Researcher: The starting design is a nanobody against a DUF3617 domain-containing protein from Ponticaulis. How does it sit?

Target: MRTGLLGALALVFSSTAAAQSISLTEGEWTHTRATAVHGDPEIETRTVCVTSDMSETDYTALAARFSEPLFCEPEGVTETETGASFTMNCGLGSMYRSGEGVINIQSAEAYTVEARARLNIPGSARIYSTITETATRTGDC

Starting nanobody: QVQLQESGGGLVQAGGSLRLSCAASGSITRHDLVTWYRQAPGKQREWVATMVLERTAFYASSVEGRFTLSRDNAKNTVYLQMNSLKPEDTAVYYCNLQRQRREYWGQGTQVTVSS

Modeller: Numbering runs sequentially along each chain, not by an antibody scheme. The binder's CDR1 and CDR2 meet the target's Glu42, Glu44 and a nonpolar patch around Val37, Met95, Leu119 and Ile121. Framework Tyr37 and Trp47 rest against target Pro122, while CDR3 lies along target Phe71 and Gly93. All structures and binding effects here are computed, not measured.

Researcher: Does the first trial, Val52Gly/Arg101Leu, favour or disfavour binding?

Modeller: It is predicted to disfavour it strongly. Val52 sits against target Leu119 and Ile121, and Arg101 hydrogen-bonds to the target backbone at Phe71, Cys90 and Gly93. With both replaced, no reliable binding arrangement emerges, and their effects cannot be separated.

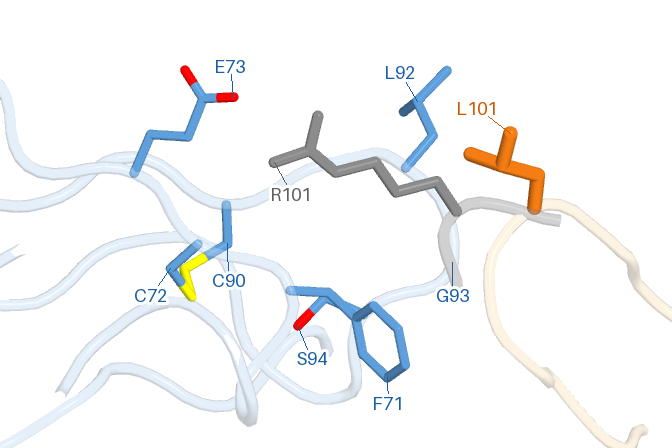
Arg101Leu near target Phe71, Cys90 and Gly93, with the old side chain gray, the new orange and target residues blue. Only one of the repeated predictions is pictured each time, with dashes for its possible hydrogen bonds; the text counts only contacts that most of the models share.

Researcher: Does Arg101Gly alone weaken or strengthen binding?

Modeller: It weakens predicted binding. Glycine only grazes target Leu92 and Gly93, and the loss of arginine's hydrogen bonds probably explains the cost. The starting design remains the incumbent, the best so far.

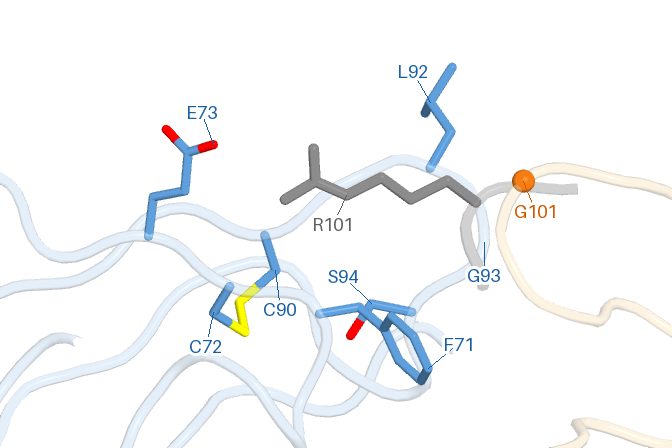
Arg101Gly near target Phe71, Cys90, Leu92 and Gly93.

Researcher: How does Val52Leu/Glu54Leu alter the interaction?

Modeller: The modelled interaction is diminished. Leu52 reaches target Met95 and keeps Leu119 but leaves Ile121. Leu54 removes a negative charge close to target Glu42, yet also gives up the backbone hydrogen bond and packing there. Either loss could matter.

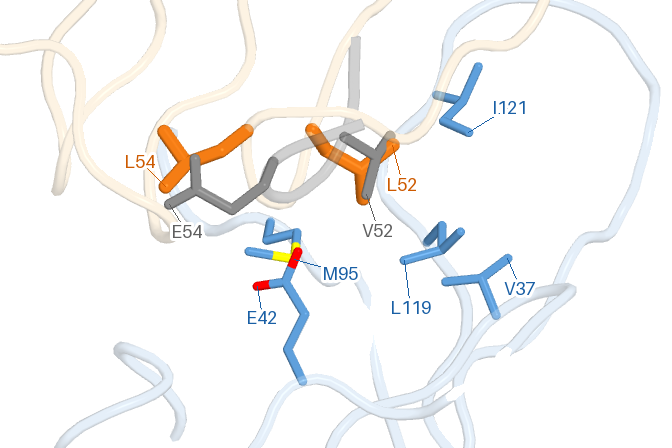
Val52Leu/Glu54Leu with target Glu42, Met95, Leu119 and Ile121.

Researcher: How would you describe the impact of Arg30Tyr/Leu33Asn/Leu53Phe?

Modeller: Negative, by prediction. Tyr30 cannot form arginine's salt bridges to target Glu42 and Glu44. Asn33 hydrogen-bonds to the target's Met95 backbone but loses Asn120, while Phe53 trades target Glu42 for Val37 and Leu119. The new contacts apparently do not repay the losses.

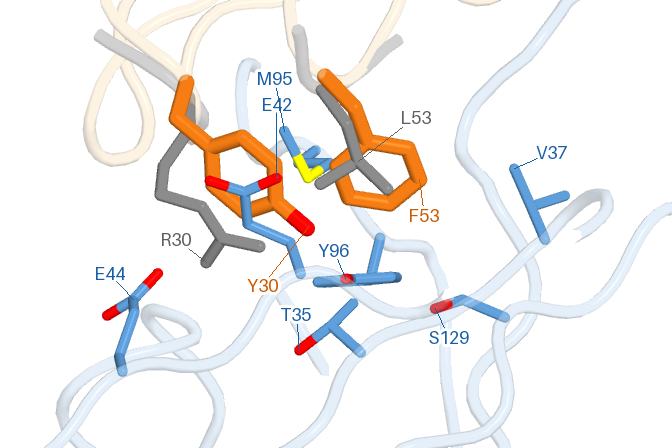
Arg30Tyr and Leu53Phe with target Val37, Glu42, Glu44 and Met95.

Researcher: True or false: Phe58Arg would boost affinity.

Modeller: False; predicted affinity falls sharply, with no dependable placement of the binder. In CDR2, Phe58 nestles among target Val37, His38, Ile121 and Ile127. These largely nonpolar surroundings probably suit an aromatic ring far better than a charge.

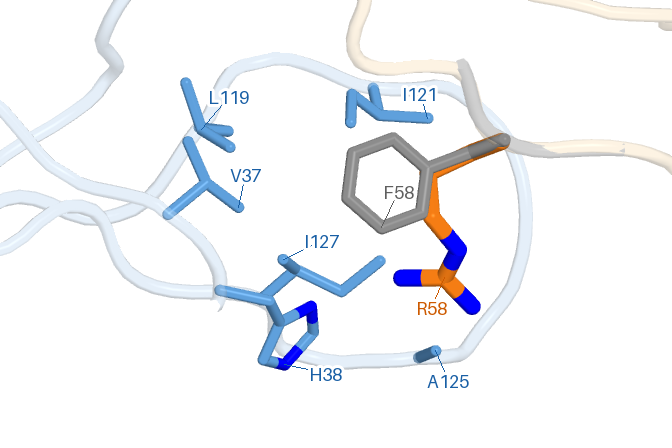
Phe58Arg, overlaid on the earlier design's pose, with target Val37, His38, Ile121 and Ile127.

Researcher: Comment on whether Arg30Pro/Leu33Phe/Arg55Leu favours or disfavours binding.

Modeller: It heavily disfavours modelled binding, and no convincing complex forms. Arg55 only brushes target Glu42, so it has little contact to lose. Proline removes Arg30's salt bridges and constrains CDR1, while phenylalanine may crowd target Met95 and Asn120, where Leu33 fits. No single cause is isolated.

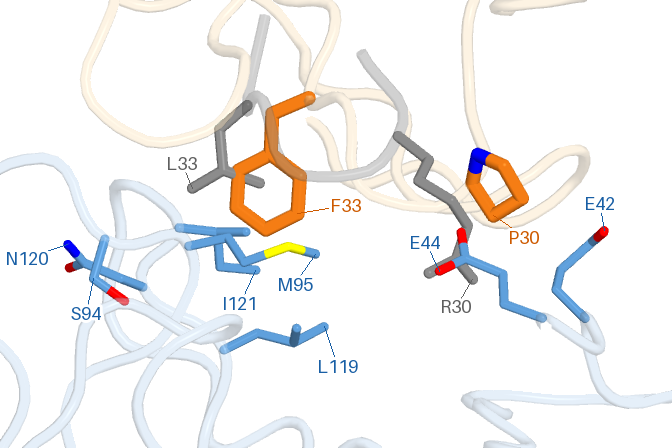
Arg30Pro and Leu33Phe with target Glu42, Glu44, Met95 and Asn120.

Researcher: Does Arg30Asn/Leu33Val weaken or strengthen binding?

Modeller: It is expected to weaken it. Asn30 offers a hydrogen bond to target Glu42 in place of the salt bridges, and the shorter Val33 keeps target Met95 but not Asn120. Binder Trp47 and Val52 also slip off target Ile121, suggesting a looser fit.

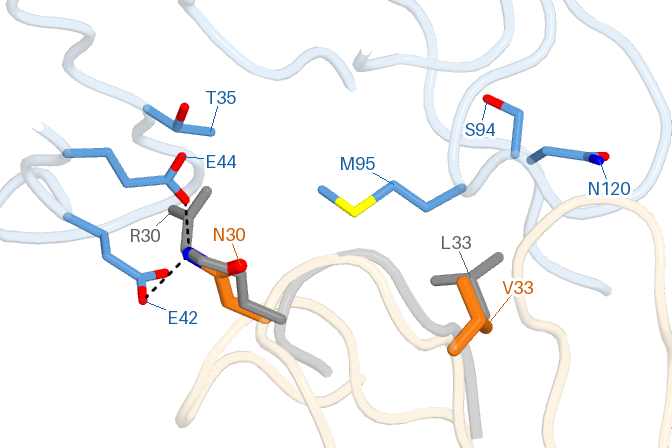
Arg30Asn/Leu33Val with target Glu42, Glu44, Met95 and Asn120.

Researcher: State how Glu54Ser/Arg101Gly alters the interaction.

Modeller: The predicted interaction is enhanced, making this the incumbent. Ser54 removes the like charge beside target Glu42, keeps the backbone hydrogen bond and adds a side-chain one. Binder His31 gains a hydrogen bond to target Glu44. Gly101 again makes scant contact, and since it costs binding alone, serine appears to make the difference in this pair.

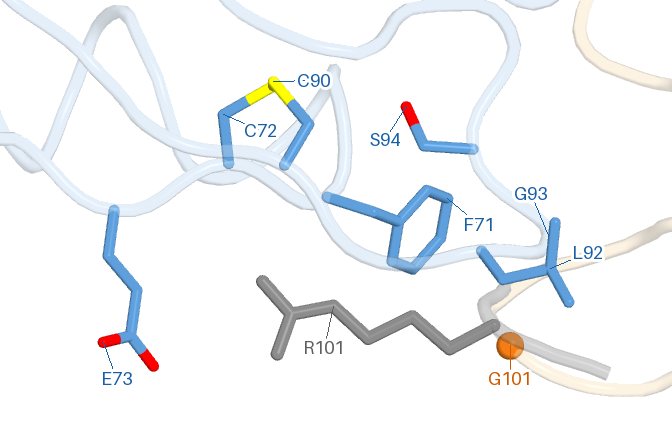
Arg101Gly with target Phe71, Cys90, Leu92 and Gly93.

Researcher: What impact does Arg99Lys have on that incumbent?

Modeller: Positive, the prediction says, and it is carried forward. In the incumbent, Arg99 hardly meets target Gly93, whereas Lys99 bonds to it backbone to backbone. Binder Gln98 and Gly101 also gain hydrogen bonds to Gly93, and binder Glu103 settles against target Leu92. The charge is unchanged, so the benefit probably lies in how CDR3 sits.

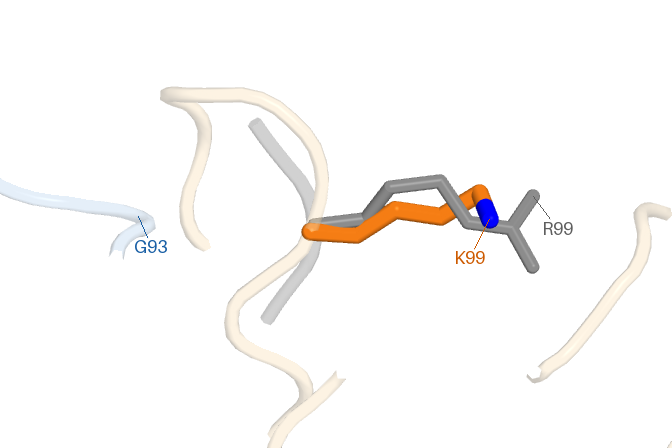
Arg99Lys beside target Gly93.

Researcher: True or false: Arg102Tyr would raise affinity.

Modeller: False; computed affinity stays about level, and the incumbent stands. Both residues merely skim target Leu92 and Gly93 from CDR3. Hydrogen bonds elsewhere are gained and lost, apparently in balance.

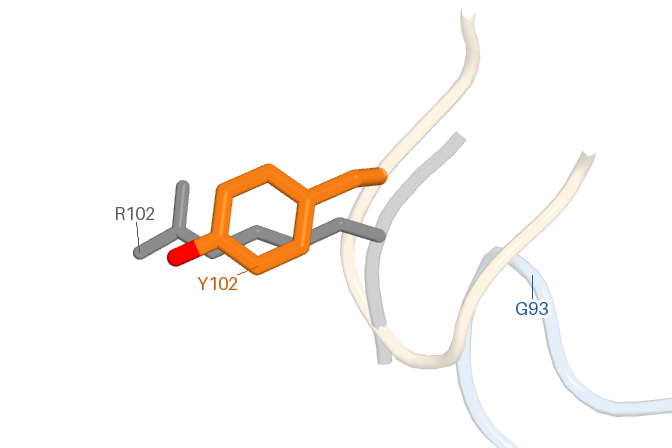
Arg102Tyr near target Gly93.

Researcher: Does His31Asn/Thr56Ile favour or disfavour binding?

Modeller: Neither, as modelled, so the pair is not kept. Asn31 preserves histidine's hydrogen bond to target Glu44, and Ile56 leans on target Val37 as threonine does. Each replacement seems to do the same job.

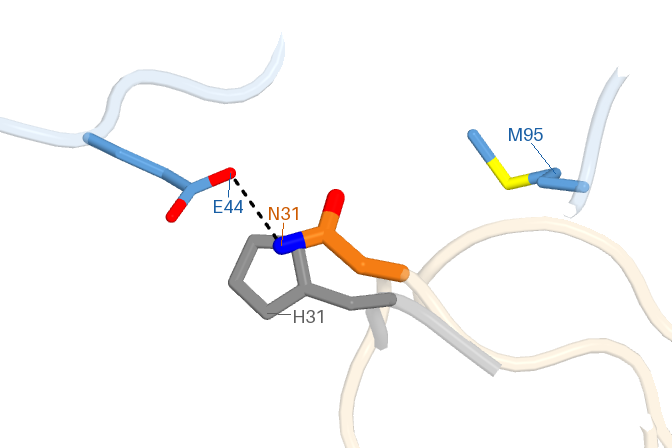
His31Asn with target Glu44 and Met95.

Researcher: Does His31Asp/Ser54Glu weaken or strengthen binding?

Modeller: It weakens it in the prediction. Asp31 replaces the hydrogen bond to target Glu44 with a like charge, and Glu54 brings one back beside target Glu42. Binder Lys99 also loses its bond to target Gly93. Repulsion is a plausible cause, though the two changes are not separated.

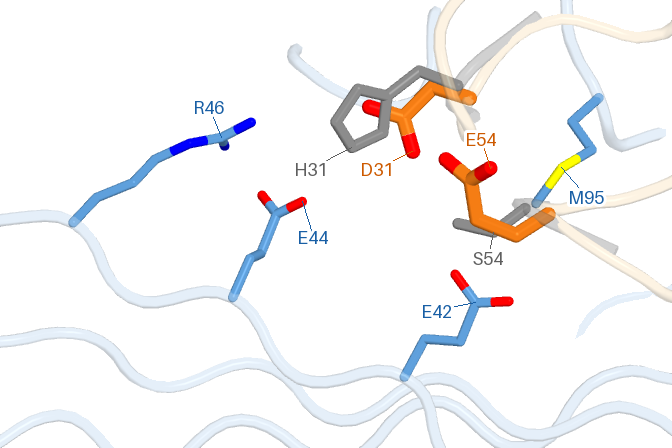
His31Asp/Ser54Glu with target Glu42 and Glu44.

Researcher: How does Arg55Gly/Gly101Asp alter the interaction?

Modeller: It is greatly diminished in the model. Gly55 gives up only a faint touch on target Glu42. Asp101 loses glycine's backbone bond to target Gly93, and binder Gln98, Lys99 and Glu103 lose their bonds or packing on that target loop. This suggests a displaced CDR3, although Gly55 may contribute.

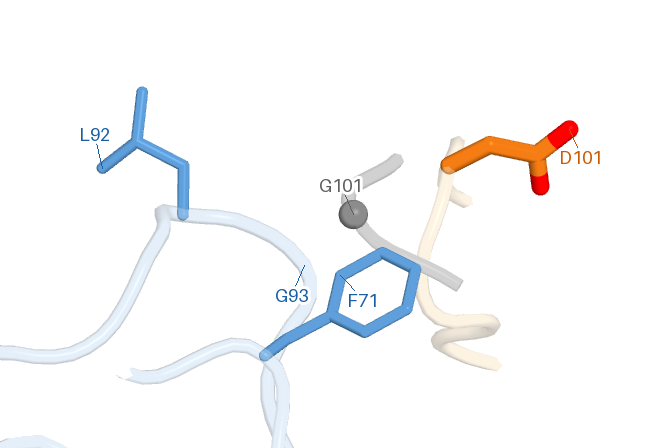
Gly101Asp with target Phe71, Leu92 and Gly93.

Researcher: How would you describe the impact of Leu53Gly/Gln98Leu/Gly101Trp?

Modeller: Strongly negative, by prediction. Gly53 abandons leucine's packing against target Thr35, Val37, Glu42 and Met95. Trp101 finds target Phe71 and Gly91, but the hydrogen bonds from binder positions 98, 99 and 101 to target Gly93 all disappear. The added bulk apparently cannot make up for losses in both CDR2 and CDR3.

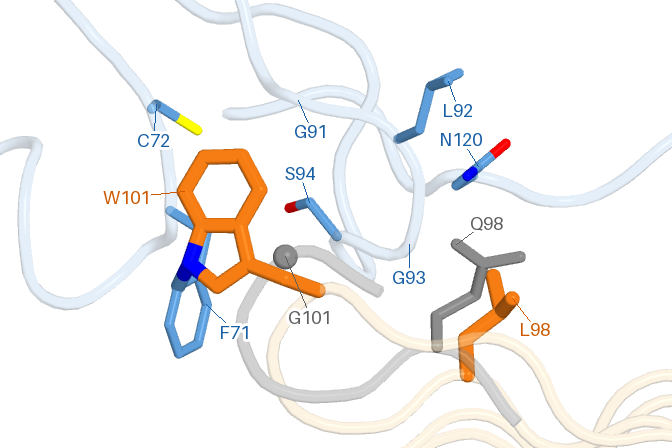
Gln98Leu and Gly101Trp with target Phe71, Gly91, Gly93 and Asn120.

Researcher: True or false: Thr50His would boost affinity.

Modeller: False; expected affinity drops steeply. In CDR2, Thr50 touches target Ile121. Histidine keeps that contact, reaches target Pro122 and hydrogen-bonds to the target's Asn120 backbone. However, binder Trp47 loses Ile121, and CDR3 loses contacts with target Leu92 and Gly93. The larger ring may shift the whole binder, so local gains can mislead.

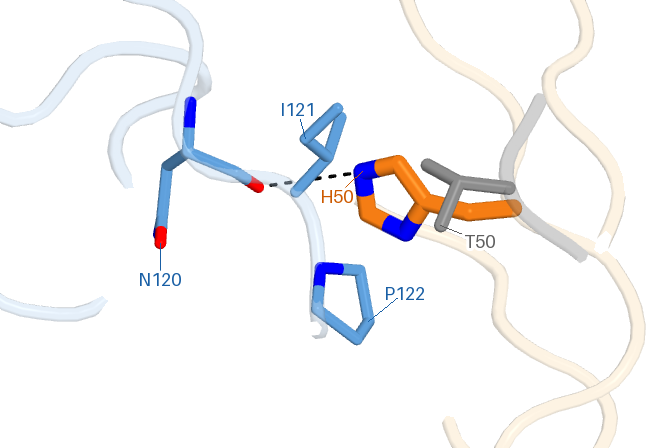
Thr50His with target Asn120, Ile121 and Pro122.

Researcher: Comment on whether Ile28Leu favours or disfavours binding.

Modeller: It is predicted to do neither, and the incumbent stays. Neither side chain at this CDR1 position holds a lasting contact with the target, which probably explains the indifference.

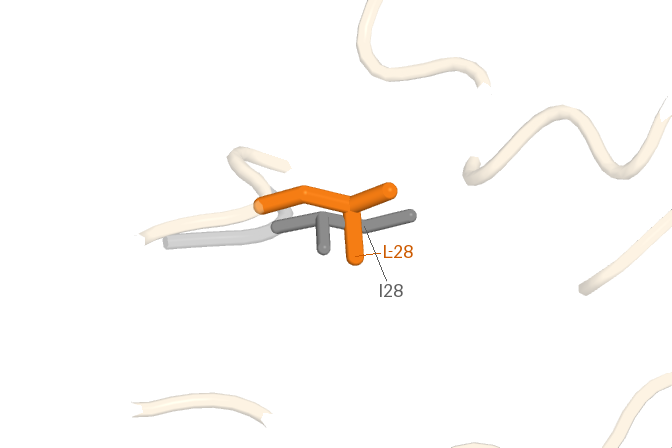
Ile28Leu, with no target residue close enough to draw.

Researcher: Does Arg30Ile/Thr56Ile/Gln100Glu weaken or strengthen binding?

Modeller: It strengthens predicted binding and becomes the incumbent. Ile30 gives up the salt bridges but lies against target Glu42 and Glu44. Ile56 still meets target Val37, and Glu100 still meets target Phe71. Binder Arg55 now engages Glu42 and hydrogen-bonds to the target's Asp40 backbone, while binder Ser54 loses its bonds to Glu42. That rearrangement may help, but no single change can be credited.

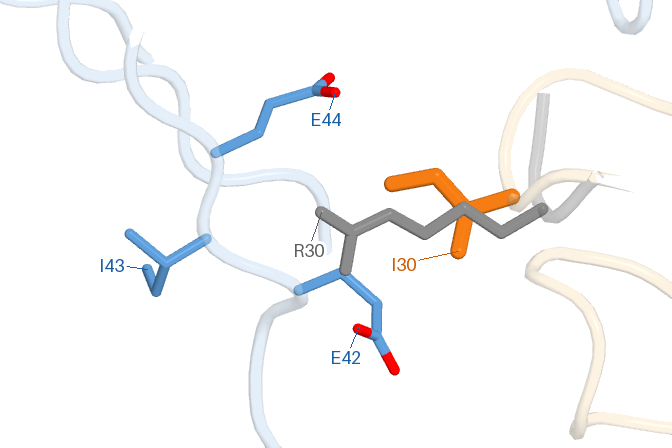
Arg30Ile with target Glu42, Ile43 and Glu44.

Researcher: Which design is best overall?

Modeller: That one, carrying Arg30Ile/Glu54Ser/Thr56Ile/Arg99Lys/Gln100Glu/Arg101Gly. It is predicted to bind far better than the start, with a confidently modelled interface.

Final nanobody: QVQLQESGGGLVQAGGSLRLSCAASGSITIHDLVTWYRQAPGKQREWVATMVLSRIAFYASSVEGRFTLSRDNAKNTVYLQMNSLKPEDTAVYYCNLQKEGREYWGQGTQVTVSS

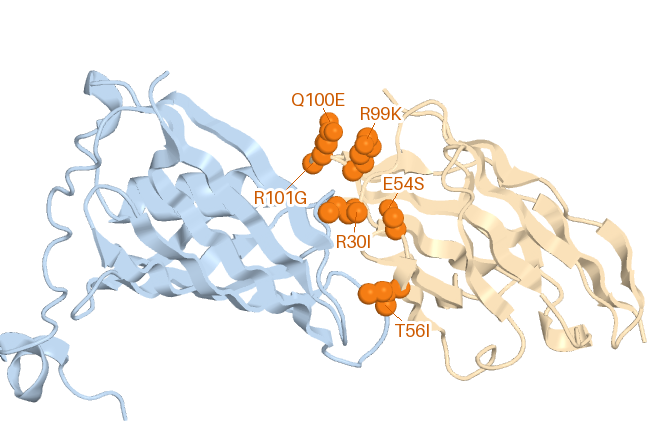
The final complex, target pale blue and binder pale orange, with side chains that differ from the start as orange spheres.

Researcher: What does this target want from a binder?

Modeller: The predictions favour nonpolar cover for the target's Val37, Met95, Leu119, Ile121 and Pro122. The binder supplies it through aromatic Tyr37, Trp47 and Phe58, aliphatic Leu33, Val52 and Leu53, and a compact Thr50. The evidence is clearest at positions 50 and 58, each changed alone.

Around target Glu42 and Glu44, they favour a hydrogen-bond donor such as histidine or asparagine at binder position 31 and a small neutral serine at 54. Arg55 forms the salt bridge to Glu42 in the final design, and position 30 need not be charged, since isoleucine serves in that setting.

Along target Gly93, they favour a closely seated CDR3, with Gln98, Lys99 and Gly101 hydrogen-bonding to the target backbone, though that glycine helps only in combination. The predictions argue against acids at binder positions 31 and 54, arginine at 58, histidine at 50, and combinations that strip side chains from 52 or 53 or pull CDR3 away from the target.